Substitutions in a minibinder against a bacterial YhcH/YjgK/YiaL family protein

Target sequence: MIYGALGDIEEYRGMLKGLDVLIDWLEENDPAELEVGSHPILGDKVYANVMAPTTRSEAEAHYETHQRYHDLQIDVEGREAFKVATGSLTPVQEFDEKDDYDLVDSDASIAGDLADDKFALFVAGEPHMPTLEFSGDGAQPVKKICFKLLADAYWEE

Starting minibinder, 93 residues: GKISKEDEKILFGYQPGSSYPILSEIRNAFKELLKYRLVEEGLYEEGDEELDELAEEKADEFLEELKEYGDVISISKAKEIIVEKVDEFIESQ

The predicted pose of the binder on its target:
């Protein structure tokens, strides 16, 4: 996971090809102006999924992982918490190749949030649990973006 | 058998905030579609307390049936199940 203020994202240039594309795009575009839906940035290699969900209880959620794409997630309205699994993984659902995810449970985690204009980049293979209720808020609407960044291993396919 | 544009808008007008819906999200989508269809069929008026109570009761019954599929259901499978169960209930009226 890379986790920090969105305003400092330039500091991570050079780490991932898809991240460099997104950093360049952010210099010219305001993500808060995107409508709900899917928006290409660089073909199918870098794109934005804009969503307007209600935040979830952790008790109902599982960790998800991806194989082909990294997730860089931000909130543009409202705030959410997240967790990243750090313990042993128990399969919940087998990998869905169509939608590039599987689901797991874990007995240990770290917690964070996307409040105060933060971002979290969950790398491919990293089990993460986004869109959780922020402490003390309960279930609340958010407008959020998951930027999908094709992993370097698949960049030349 | 395709879902109407209005039904689609009610079900998941946008994707969940993750790769999959949780059971409570599927339950609530069923509840909202049932309420919409009961009003469209002329069986209830929008805003009726009896409609809200019926929808909650049927949504709780639906949630118990969902648990038989397991904890996780794909977005597309969830939409299929919701429409089938709403259609079955409406036809039984």

The site combined target loops and strands. Binder loop residues G17, S18 and S19 hydrogen-bonded to target T131, R56 and E64, respectively. Binder Y20 lay against target Y101 and L103, and binder E25 formed a salt bridge with target R56. Below, residues belong to the binder unless marked as the target's.

Structures and outcomes alike came from computational prediction, not from an assay. Each step modified the parent, the best design so far.

Step 1 combined Y14Q, S24E and L43E, and predicted recognition of the target was far poorer. Only S24, in helix 2, had held a steady contact, a hydrogen bond to target E60, and this disappeared. Glutamate may have been repelled there, though its effect was not isolated.

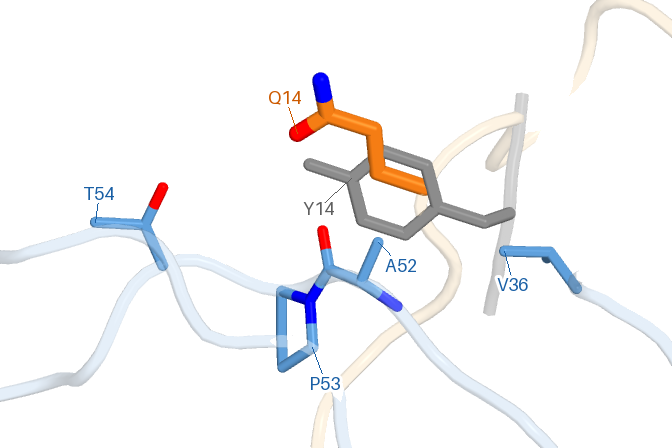
Y14Q near target V36, A52 and P53, with the old side chain gray, the new one orange and target residues blue. Throughout, dashed lines are the polar contacts of just the one model drawn; the description keeps to bonds found in a majority of the models.

With Y14W, G17E and Y20E in step 2, modelled binding came out far weaker than for the parent, with no reliable placement. Y20, in strand 1, had also hydrogen-bonded to target R56 and H62, making its loss a plausible contributor.

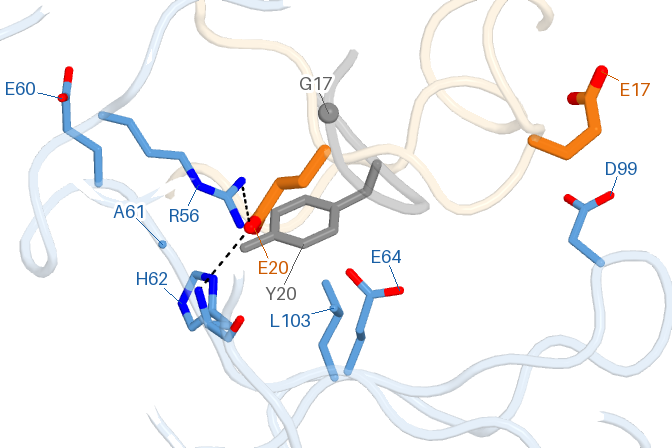
Y20E and G17E with target R56, H62, E64 and L103.

In step 3, the V72E variant was predicted to be a weaker binder than the parent. This strand 2 position kept its packing against target L103 and gained a hydrogen bond to target H62. Placing a charge beside leucine probably cost more than the bond returned.

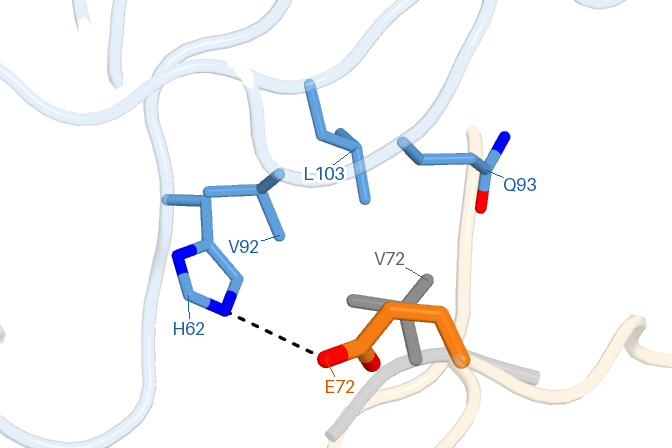
V72E beside target H62 and L103.

Step 4, G17N, read as a large loss for predicted binding. Glycine's backbone had hydrogen-bonded to target T131, whereas the variant could not be placed reliably. The loop, as it then sat, may have lacked room for a side chain.

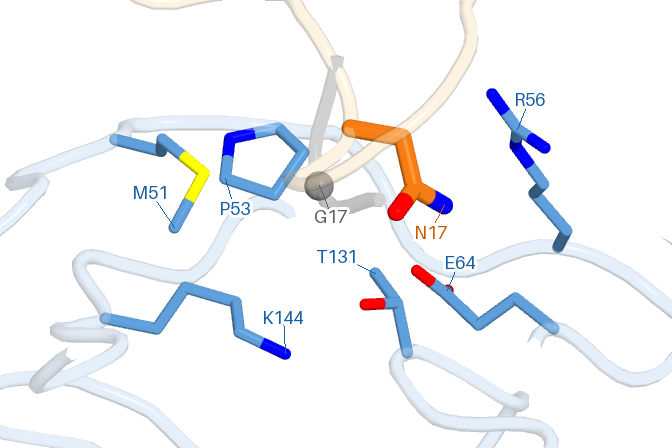
G17N among target M51, R56, E64 and T131.

With E25D in step 5, computed engagement of the target intensified. The shorter acid in helix 2 kept the salt bridge to target R56 while the binder shifted. Residues 17 to 19 lost hydrogen bonds, but F12 in helix 1 settled against target strand residues G37, N49 and M51, which may have outweighed that cost. This variant became the parent.

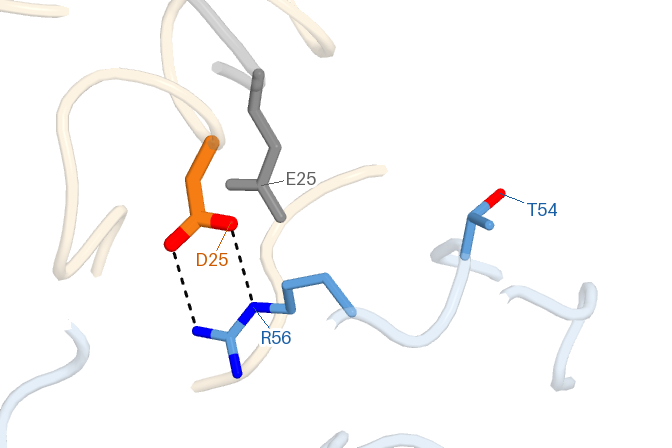
E25D beside target T54 and R56.

Step 6 introduced F12M, G17N and L66V, giving a weaker predicted binder. M12 retained target G37 and N49 but lost target M51. N17 hydrogen-bonded to target E64, K9 paired with target E35, and position 66 in helix 3 had no steady contact before or after. These contacts did not readily explain the decline.

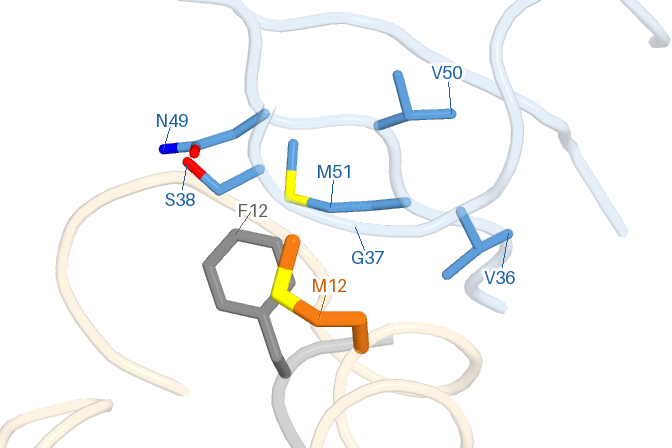
F12M facing target G37, N49 and M51.

In the F12W, D25E and S74W variant of step 7, predicted recognition was much poorer, and no dependable arrangement emerged. Tryptophan might have crowded the target strands at position 12 or target Y101 at position 74, but the helpful aspartate was also gone.

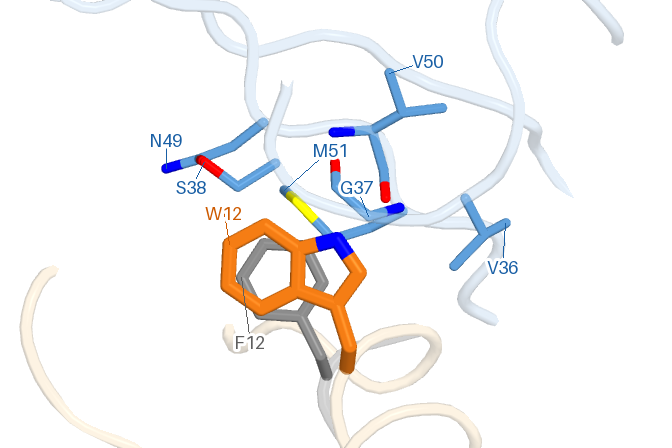
F12W laid onto the parent's pose, near target G37, N49 and M51.

With K9F, P16Y and P21L in step 8, computed binding came out far weaker, and the binder's position was uncertain. P16 had rested against target R56 and T131, while K9 and P21 had only grazed the target. Removing two prolines may have loosened the binding loop.

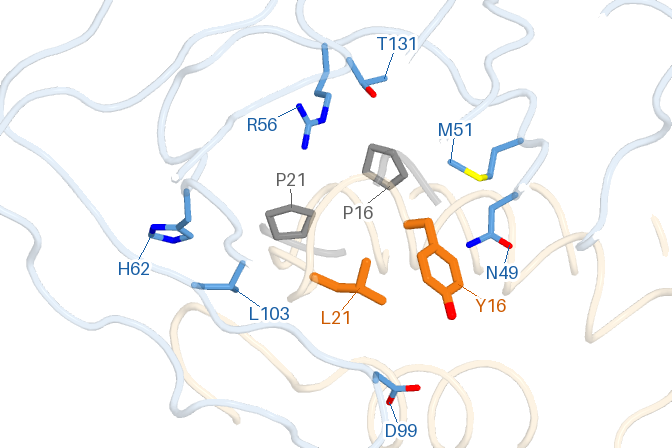
P16Y and P21L laid onto the parent's pose, with target R56, H62 and T131.

In step 9, the P16E, S19N and I22D variant was predicted to be much the weaker binder and had no trustworthy placement. S19 had leaned on target Y101, and I22 on target E60 and A61. Trading two nonpolar side chains for acids probably suited this acidic surface poorly.

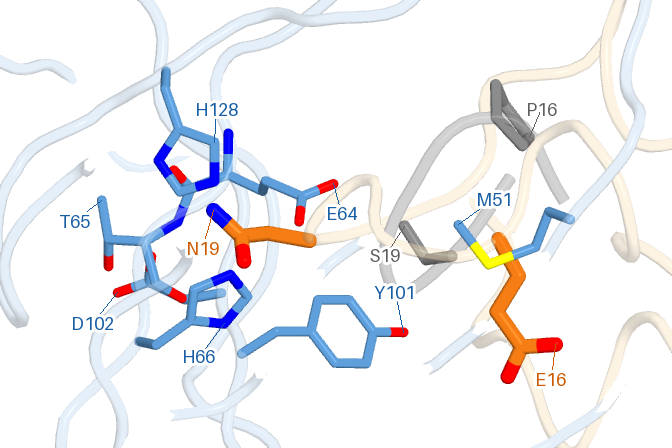
S19N and P16E laid onto the parent's pose, with target M51, E64 and Y101.

Step 10, I75M, amounted to a loss for modelled binding. In helix 4, I75 had packed against target D99 and Y101, with a backbone hydrogen bond to the latter. Methionine held no steady contact, the binder shifted, and P16 lost its packing. The stiffer, branched isoleucine apparently fitted better.

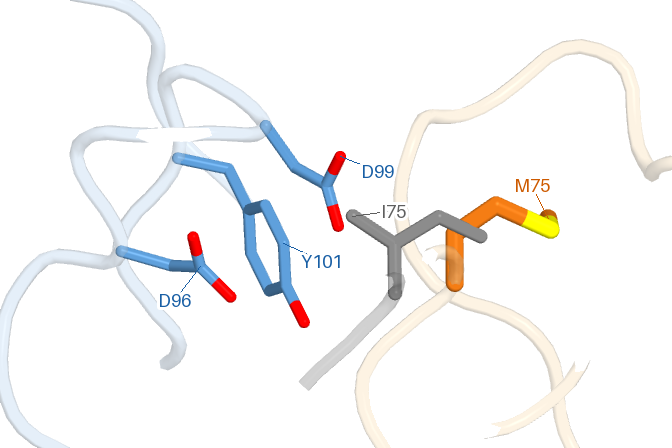
I75M near target D96, D99 and Y101.

With F12M, G17N and P21M in step 11, predicted engagement intensified. The binder shifted, and M12 lay along target G37, S38 and N49, its backbone hydrogen-bonded to that of target A52 in place of G13's. N17 packed against target E64, K9 paired with target E35, Q15 met target M51, and S18 moved its hydrogen bonding from target E64 to target N49.

Step 6 had shared F12M and G17N, so the difference lay in adding P21M, keeping L66, or both. M21 had no steady target contact, suggesting that any role was indirect. All three substitutions were carried forward.

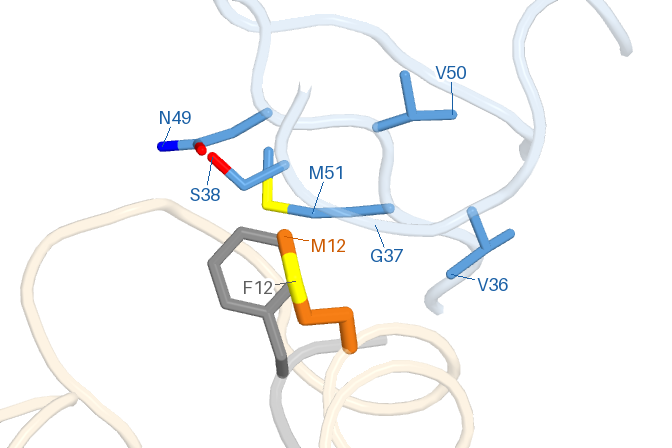
F12M alongside target G37, S38 and N49.

In step 12, Q15E made a far weaker predicted binder. The loop residue still touched target M51, but the M12 bond to target A52 and the V72 packing against target L103 were lost. A neutral amide was presumably easier to accommodate against methionine than a charge.

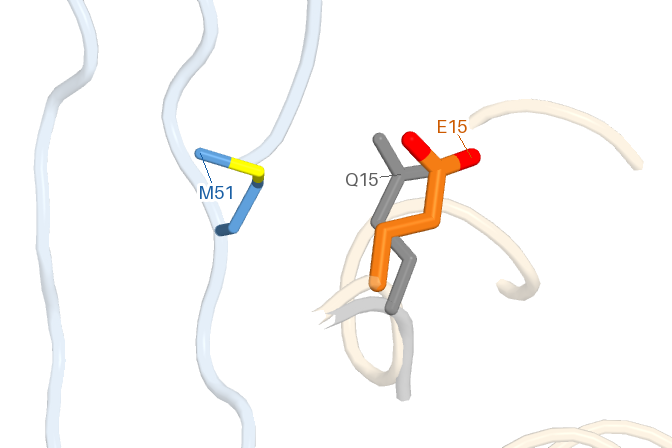
Q15E beside target M51.

In the S76E variant of step 13, modelled recognition was far poorer. Serine, in helix 4, had touched target K98 and hydrogen-bonded to target D99 through both backbone and side chain. Glutamate lost these contacts and put a negative charge beside that aspartate, suggesting repulsion.

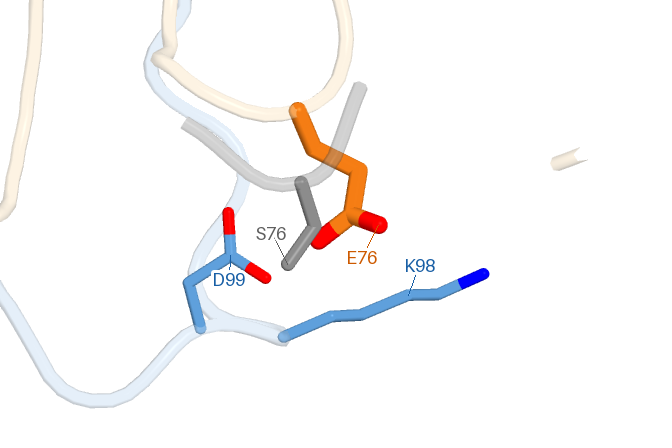
S76E beside target K98 and D99.

With G13S, D25E and I75S in step 14, predicted binding came out much weaker. Position 13 remained marginal and the salt bridge to target R56 survived, but position 75 lost its backbone bond to target D99. M12, N17 and S18 also lost contacts, and no single substitution could be blamed.

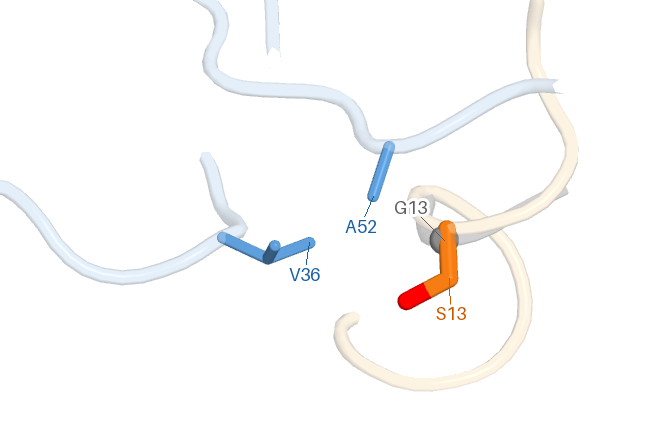
G13S near target V36 and A52.

In step 15, the N17G variant was computed to be by far the weaker binder. Packing against target E64 vanished, along with the bonds from M12 to target A52 and from S18 to target N49. Asparagine, harmful in step 4, was favored here, probably because the intervening substitutions had reseated the loop.

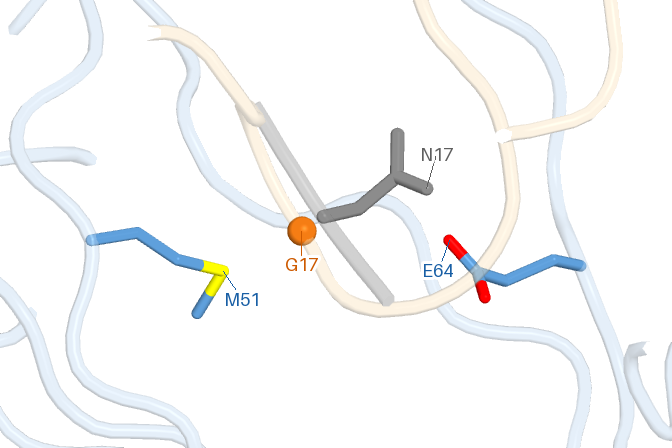
N17G near target M51 and E64.

Step 16 combined D25E, D52E and I75L, a large loss for predicted binding. E25 still paired with target R56, and position 52 in helix 3 remained without a steady contact. L75 only brushed target D99, losing the backbone bond, and V72 left target H62 and L103. Positions 25 and 75 were both plausible causes.

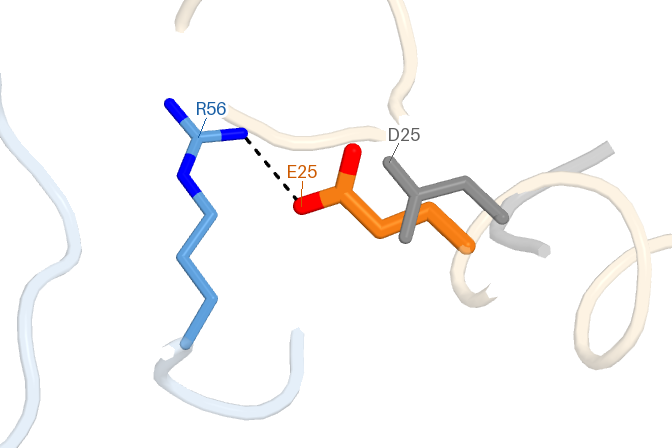
D25E beside target R56.

The best design came from step 11. It carried F12M, G17N, P21M and E25D, had a confidently modelled interface, and was predicted to bind far better than the start.

Final sequence: GKISKEDEKILMGYQPNSSYMILSDIRNAFKELLKYRLVEEGLYEEGDEELDELAEEKADEFLEELKEYGDVISISKAKEIIVEKVDEFIESQ

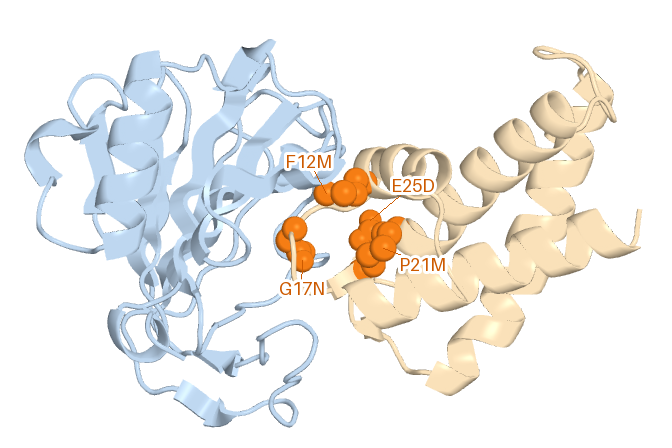
The final complex, with the target pale blue, the binder pale orange and side chains that differ from the start as orange spheres.

Against this target, the predictions favored K9 opposite target E35, a nonpolar residue 12 on the target strands, and P16 and neutral Q15 in a loop whose S18 and S19 hydrogen-bonded to target N49 and E64. M12, N17 and M21 were favored as a set, with N17 dependent on its surroundings. Aromatic Y20 and nonpolar V72 covered target H62 and L103, I22 rested on target E60, and aspartate was the preferred acid at 25 for target R56. Near target D99, the preference was for isoleucine at 75 between the small hydroxyl side chains of S74 and S76.

The predictions disfavored acids at 15, 72 and 76 and methionine at 75. Less certainly, since those substitutions came in groups, they also argued against acids at 16, 17, 20, 22 and 24, tryptophan at 12 or 74, and other replacements of P16 or I75.